Side chains at the interface of a minibinder and a methyltransferase

The starting design is a 93-residue minibinder that lays its beta strands against strands and loops of a methyltransferase from Eubacteriales. All structures and binding effects described here are computed, and it would take experiments to confirm them.

The target, possibly one domain of the enzyme: MIMSDKIEIKLYVPTIDAKYDVLIPKNKRIYVVIDLLVRAINEFSGGYYKPKDLPNLYDKNSAKQIDYNLKVMESTIKNGTELILL

The starting design: MKLVIAVIFSGGSVLESHTVEDMSPEELKEYVDKLNTKEFKEKYKKKAKLYGYDDDFDDDDNDIYLFIYNFETDKTWDGEEGEKEFLEELEKL

This is the structural model for those sequences.
């Protein structure tokens, strides 16, 4: 197996009732990841998903907001983590 | 109960969101009622205008409403009808 620099997470976007399995980079800060997710969801939704400000990322199980200044690898996010984008 | 409550400007623009935990049904009702006051709504309409979200200000669609998400059930309550349903469900607890 090639060393993975990505984590697979399960993302729910409640405002559009959409669920995605996505890969996110371990060595990027959460605010970068949120921007990447918004761009990807915009594309996946055919342009329908267009938040005017970056949303927050929440851990579904703990109900805690993920600190956007952490790197993914410094956070509680692991493969299979369920996240809420709102 | 563990929720996210989001303040939304008409057209789906989330102005802010936050987690609400460990509130009783009575506390949640009071909190939601506070967010539906004229003072609260006017505050967020001004915020939306400052952010340029009011491009579609032309009638009844320019309002502030809540979007509520339950982490445990994935249930959502959207807008005035959703808020009414949410409050009714609180009374059953």
């Amino acid at each position: 197996m090639i060393m993975s620099d990505k984590i697979e997470i399960k993302l729910y976007v409640p405002t559009i009732d959409a669920k995605y399995d996505v890969l996110i980079p371990k060595n990027k800060r959460i605010y970068v990841v949120i921007d990447l997710l918004v761009r990807a969801i915009n594309e996946f939704s055919g342009g329908y998903y267009k938040p005017k400000d970056l949303p927050n990322l929440y851990d579904k199980n703990s109900a805690k907001q993920i600190d956007y200044n952490l790197k993914v690898m410094e956070s509680t996010i692991k493969n299979g983590t369920e996240l809420i984008l709102l | 109960m563990k929720l996210v409550i989001a303040v939304i400007f008409s057209g789906g623009s989330v102005l802010e969101s936050h987690t609400v935990e460990d509130m009783s049904p009575e506390e949640l009702k009071e909190y939601v009622d506070k967010l539906n006051t004229k003072e609260f709504k006017e505050k967020y309409k001004k915020k939306a205008k400052l952010y340029g979200y009011d491009d579609d200000f032309d009638d009844d669609d320019n309002d502030i409403y809540l979007f509520i998400y339950n982490f445990e059930t994935d249930k959502t309550w959207d807008g005035e009808e959703g808020e009414k349903e949410f409050l009714e469900e609180l009374e059953k607890l």

Three aromatic binder residues cover a largely nonpolar surface. Phe67 rests on target Pro14, Thr15 and Leu86, Tyr69 on target Tyr12, Pro14 and Ile84, and Phe71 on target Tyr58, Lys60, Ala63 and Ile84. Binder Val4 and Ala6 also meet target Leu86. Among the polar contacts, binder Ser17 hydrogen-bonds to target Asn56 and Tyr58, and binder Asp74 forms salt bridges with target Lys19 and Lys60.

Every substitution is in the binder. Each variant is made from and compared with the working design, meaning the best so far.

The first variant combines K2H, Y53R and F67Y. Lys2 touches target Ala63, Tyr53 lies against target Lys52 from a loop, and Phe67 covers its patch from strand 3. By the model, this variant is far less likely to bind. It has no reliable placement on the target. A positive charge beside a lysine, or a hydroxyl in a nonpolar patch, could be responsible.

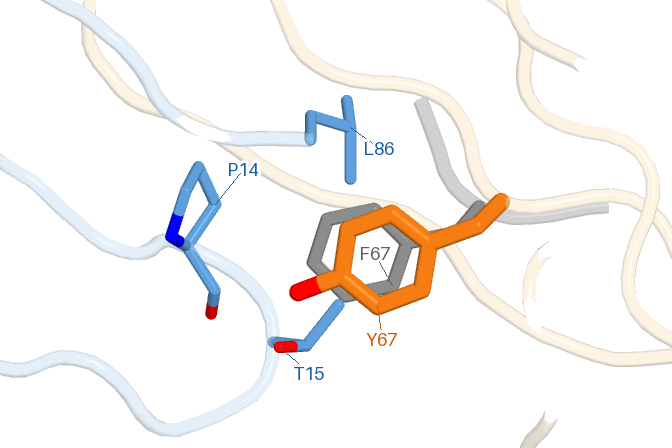
F67Y beside target Pro14, Thr15 and Leu86, with the old side chain in gray, the new one in orange and target residues in blue. Throughout, dashed lines are the polar contacts of just the one model drawn; the text follows the consensus of the predictions, so the two can differ.

Next come V4I, S17V and F71R, at three positions that all contact target Tyr58. The result is far inferior by the score. Ile4 keeps Tyr58 but loses target Leu86, and Val17 touches both while giving up serine's hydrogen bonds. Arg71 bonds to the target backbone at Lys60 and Asn61 but leaves Tyr58. Losing both a ring and a hydrogen bond around that tyrosine may explain the cost.

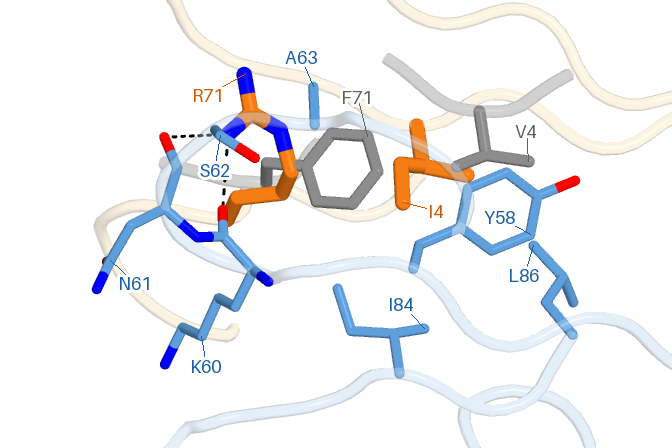
F71R and V4I with target Tyr58, Lys60, Asn61, Ala63, Ile84 and Leu86.

V4K changes the strand 1 valine lying on target Tyr58 and Leu86, while G52H changes a loop glycine with no lasting contact. The pair is predicted to destabilize the complex greatly, and no dependable binding arrangement emerges. Burying a lysine's charge is a plausible cause, although losing glycine's flexibility could also matter.

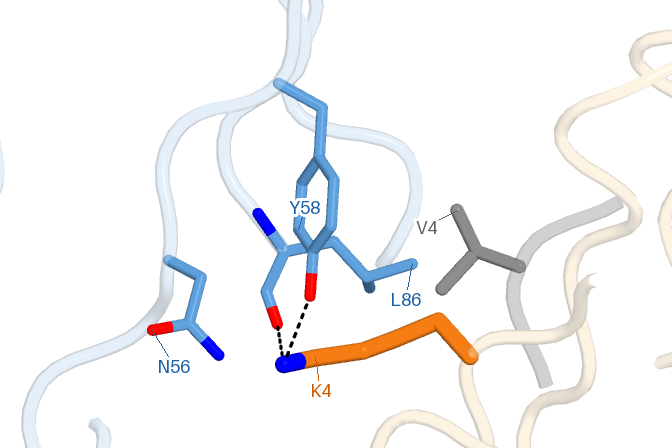
V4K near target Asn56, Tyr58 and Leu86.

A6I enlarges the alanine on target Leu86, and T19L replaces a strand 2 threonine that grazes target Tyr58 and Ala63. A much weaker binder is expected. Ile6 still meets Leu86, now joined by binder Tyr69, and Leu19 only brushes Ala63. Binder Ser17 loses its bond to Tyr58, so the added bulk may shift how the sheet sits.

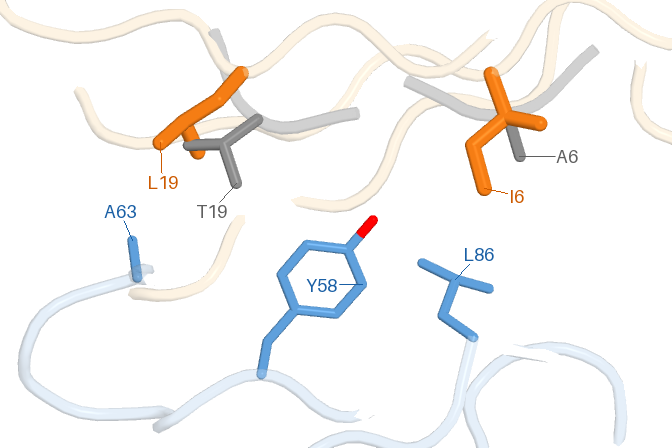
T19L and A6I with target Tyr58, Ala63 and Leu86.

F9V in strand 1 and G12I in strand 2 alter residues that have no consistent contact with the target. This variant is superior by the score and becomes the working design. Val9 still has no steady partner, but Ile12 reaches target Tyr48, Tyr49 and Pro51, and the backbone of binder Gly52 bonds to target Lys52. Covering the rings of this target loop probably helps, though the two substitutions are not separated here.

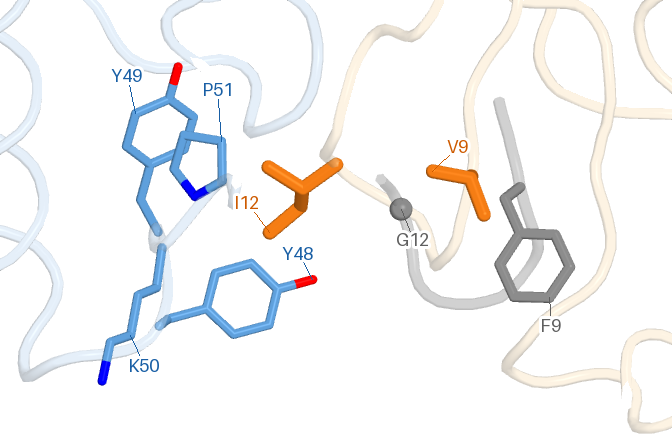
G12I and F9V with target Tyr48, Tyr49, Lys50 and Pro51.

Y53R and F71Q replace the ring on target Lys52 and the ring among target Tyr58, Lys60, Ala63 and Ile84. The model makes binding much less likely and cannot place the binder with confidence. Flexible polar chains presumably make poor replacements for these broad packing surfaces.

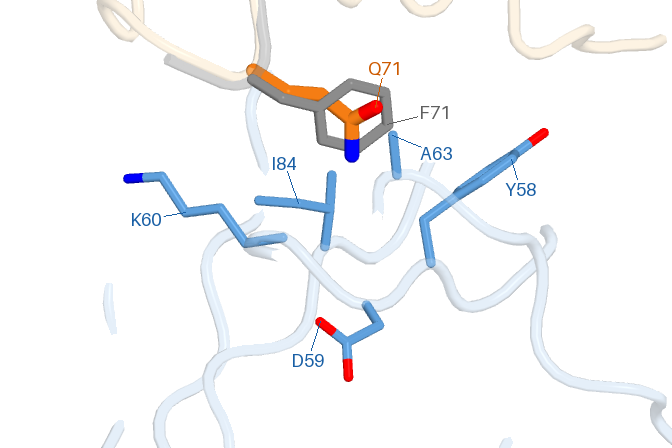
F71Q among target Tyr58, Asp59, Lys60, Ala63 and Ile84.

A6R replaces an alanine now only skimming target Leu86, and I12G removes the side chain on target Tyr48, Tyr49 and Pro51. The score is essentially unchanged, and the working design stays. Gly12 makes little contact, but Arg6 lies along Leu86 and hydrogen-bonds to its backbone and to target Tyr58. Several other contacts rearrange. Gains at position 6 may offset losses at position 12.

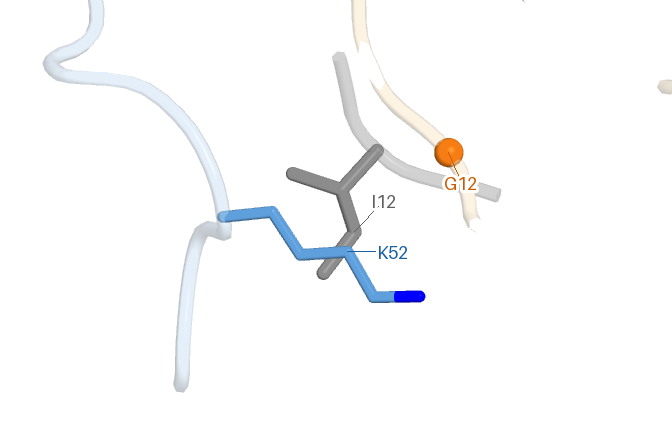
I12G near target Lys52, with the old binder laid onto the new pose.

I12Q puts an amide in place of that same isoleucine, and T76V changes a strand 4 threonine that lightly touches target Pro14. Together they are predicted to stabilize the complex, and both are carried forward. Gln12 lies against target Tyr49, Lys50 and Pro51 and hydrogen-bonds to the backbone of Tyr48 and Lys50. Val76 remains marginal. Binder Glu21 loses a salt bridge to target Lys64, and binder Asp74 leaves target Tyr12. Glutamine seems the likelier contributor, since it can both pack and satisfy a loop's exposed backbone groups.

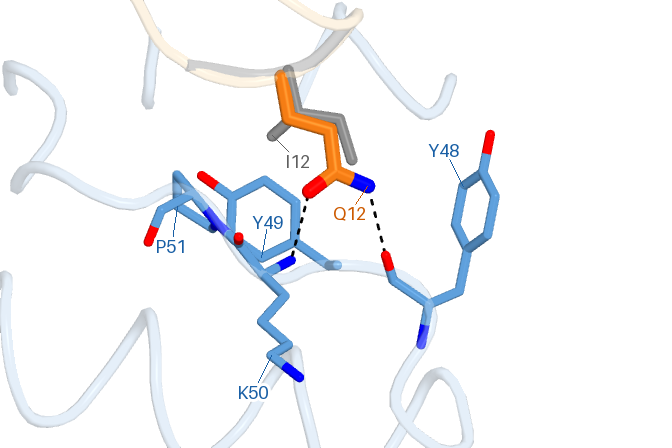
I12Q against target Tyr48, Tyr49, Lys50 and Pro51.

Y53F removes a hydroxyl from the ring on target Lys52, while F67Y adds one to the ring on target Pro14, Thr15 and Leu86. This variant is expected to bind far more weakly. Phe53 retains its contact, whereas Tyr67 keeps only Thr15. That points toward position 67, where a hydroxyl may fit poorly against proline and leucine.

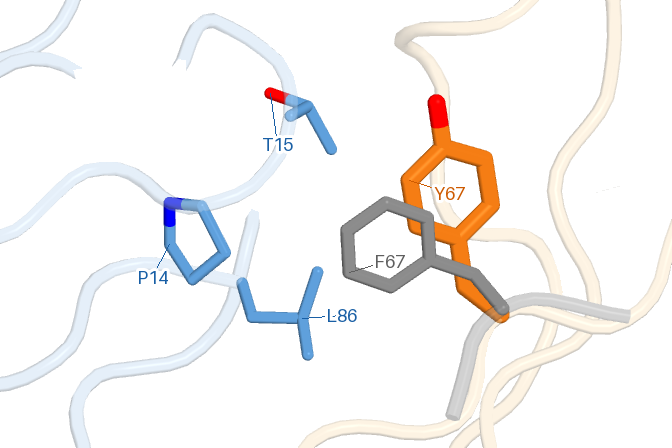
F67Y with target Pro14, Thr15 and Leu86.

K2R, E21M and Y69N are tried together. Lys2 touches target Ala63, Glu21 grazes target Ser62 and Ala63, and Tyr69 spans target Tyr12, Pro14 and Ile84. By the score, the variant is greatly inferior. Arg2 bonds to the target backbone at Lys60 and Asn61, and Met21 meets Ala63, but Asn69 reaches only Pro14. Binder Phe71 also loses its backbone bond to Lys60. The peripheral gains apparently cannot repay the loss of a central ring.

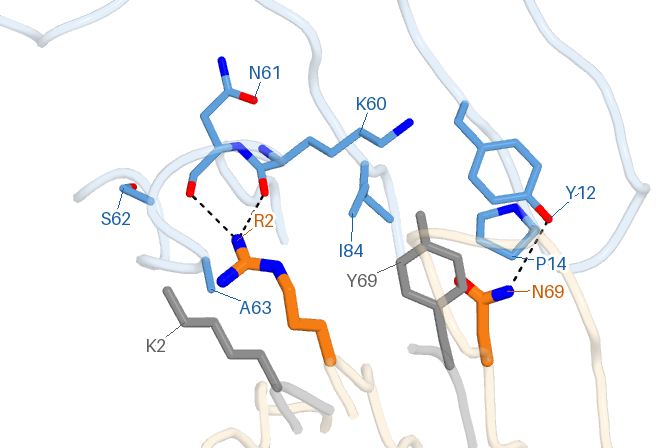
Y69N and K2R with target Tyr12, Pro14, Lys60, Asn61, Ala63 and Ile84.

Y69G and F71W remove one ring and enlarge another, both of which touch target Ile84. A large destabilization is predicted, with no trustworthy structure to inspect. Glycine would leave a gap and favors strands poorly, while tryptophan might crowd its site.

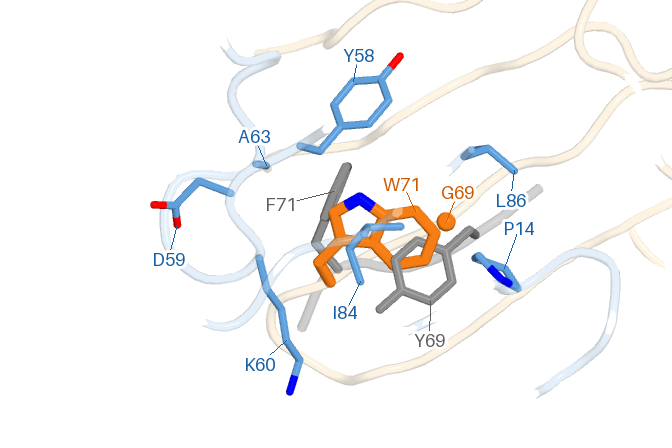
F71W and Y69G with target Pro14, Tyr58, Lys60, Ala63, Ile84 and Leu86.

E21D shortens the acid near target Ser62 and Ala63, and Y69K replaces the ring across target Tyr12, Pro14 and Ile84. Binding becomes far less likely in the model, which finds no convincing placement. Three different replacements of Tyr69 have now accompanied large losses, suggesting that its ring matters, though none was tested alone.

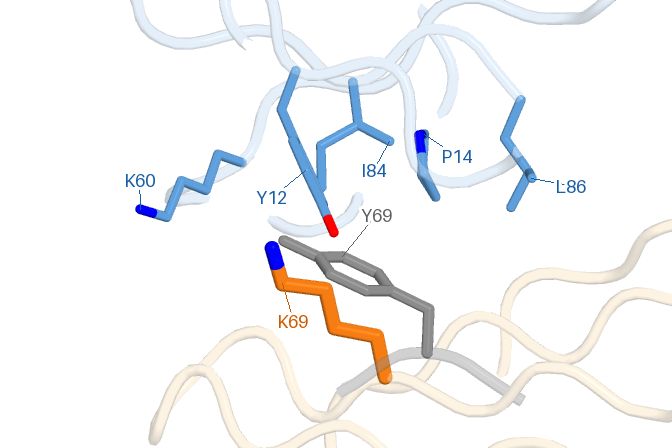
Y69K near target Tyr12, Pro14, Lys60, Ile84 and Leu86.

S17I replaces the serine bonded to target Tyr58, alongside F67Y at the ring on target Pro14, Thr15 and Leu86. The prediction is a much weaker binder whose position is uncertain. Isoleucine cannot supply serine's side-chain hydrogen bond, and F67Y has fared badly in each combination, so either could contribute.

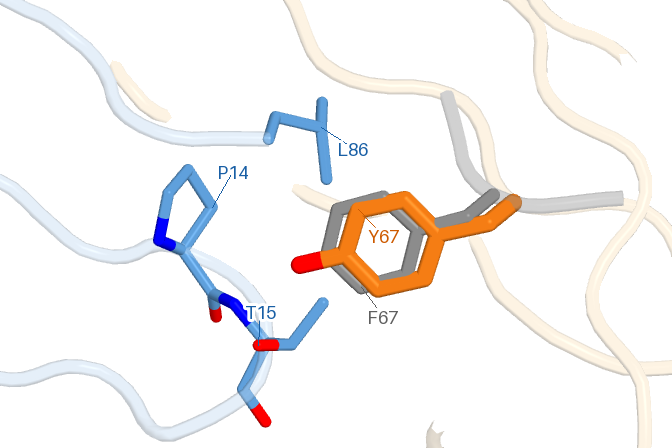
F67Y at the site formed by target Pro14, Thr15 and Leu86.

A6I, F67S and D74Y change two residues touching target Leu86 and the aspartate paired with target Lys60. This combination is far inferior by the score and yields no reliable complex. Losing the ring, losing the salt bridge and crowding position 6 are all possible causes.

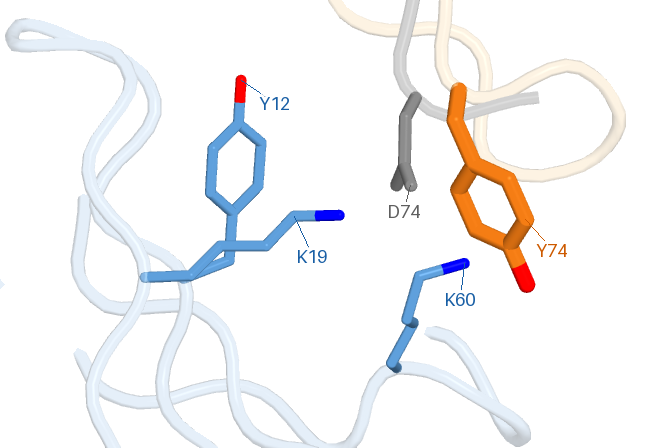
D74Y near target Tyr12, Lys19 and Lys60, with the variant laid onto the earlier design's pose.

Q12V replaces the glutamine bonded to target Tyr48 and Lys50, and F71A trims the ring on target Tyr58, Lys60, Ala63 and Ile84. The model finds binding about as likely as before, and neither substitution is kept. Val12 touches target Tyr49 and Pro51, while Ala71 retains only its backbone bond to Lys60. New hydrogen bonds from binder Lys2 and Ser17 may compensate, but the contacts do not fully explain this tolerance. Ring loss alone therefore seems insufficient to explain the earlier results with arginine and glutamine at position 71.

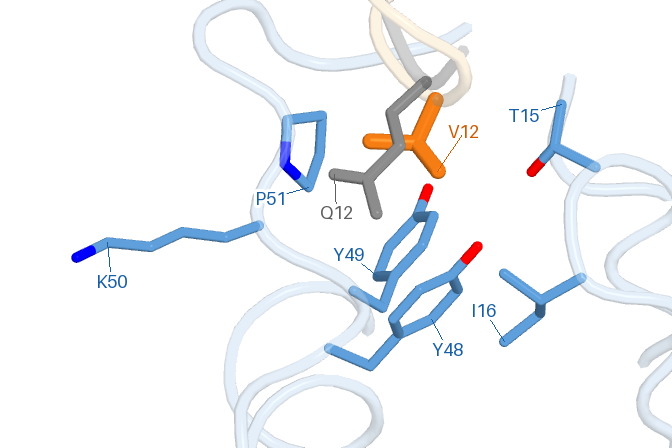
Q12V with target Tyr48, Tyr49, Lys50 and Pro51.

S13T, T19V and K41R change a serine bonded to the backbone of target Lys52, a threonine now resting on target Tyr58, and a helix 2 lysine without steady contact. The variant is expected to be a stronger binder, and all three substitutions are kept. Thr13 preserves the bond, Val19 touches both Tyr58 and target Ala63, and Arg41 has no regular partner. Valine keeps threonine's branched shape while replacing its hydroxyl with a methyl, which may suit this patch better than the longer leucine tried earlier. Its contribution is not isolated.

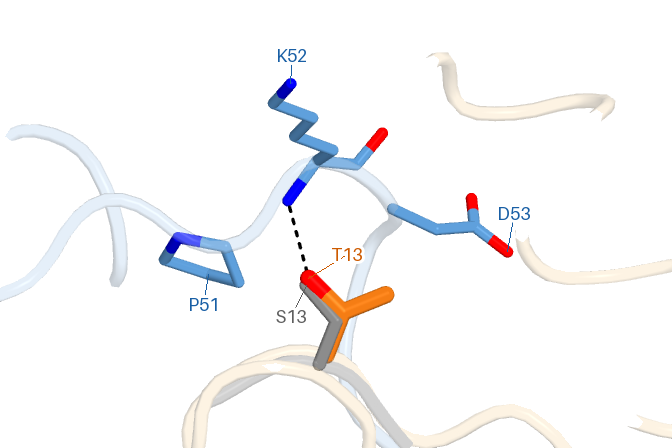
S13T beside target Pro51, Lys52 and Asp53.

This last working design is the best overall, carrying F9V, G12Q, S13T, T19V, K41R and T76V. It is far superior to the start by the score, and its interface is predicted with confidence.

The final design: MKLVIAVIVSGQTVLESHVVEDMSPEELKEYVDKLNTKEFREKYKKKAKLYGYDDDFDDDDNDIYLFIYNFETDKVWDGEEGEKEFLEELEKL

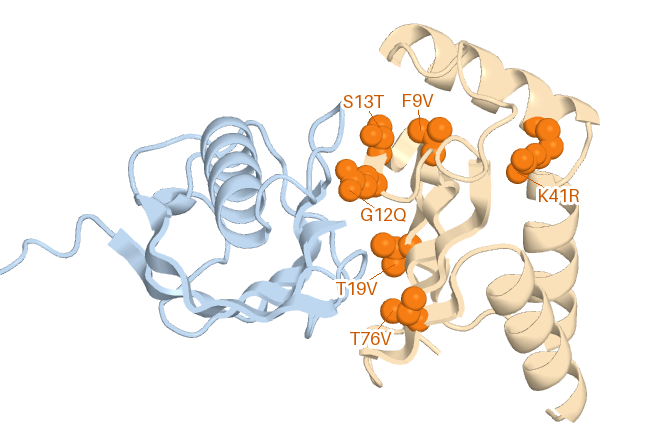
The whole final complex, with the target in pale blue, the binder in pale orange and side chains that differ from the start as orange spheres.

The predictions favor a binder with phenylalanine at 67 and tyrosine at 69, covering target Tyr12, Pro14, Thr15, Ile84 and Leu86. Around target Tyr58 they favor compact valines at binder positions 4 and 19 and a hydrogen-bonding serine at 17. Binder Phe71 adds packing, although alanine is tolerated in one combination that keeps the backbone bond.

Along the target loop from Tyr48 to Asp53, the favored binder has Gln12 packing and bonding to the backbone, Thr13 bonding beside it, and Tyr51 and Tyr53 against target Lys52. Binder Asp74 complements target Lys19 and Lys60. Because substitutions came in groups, the cautions are inferences: the predictions disfavor a hydroxyl at binder position 67, ring loss at 67 or 69, positive charge at 4 or 53, isoleucine at 6, and nonpolar replacements at 17.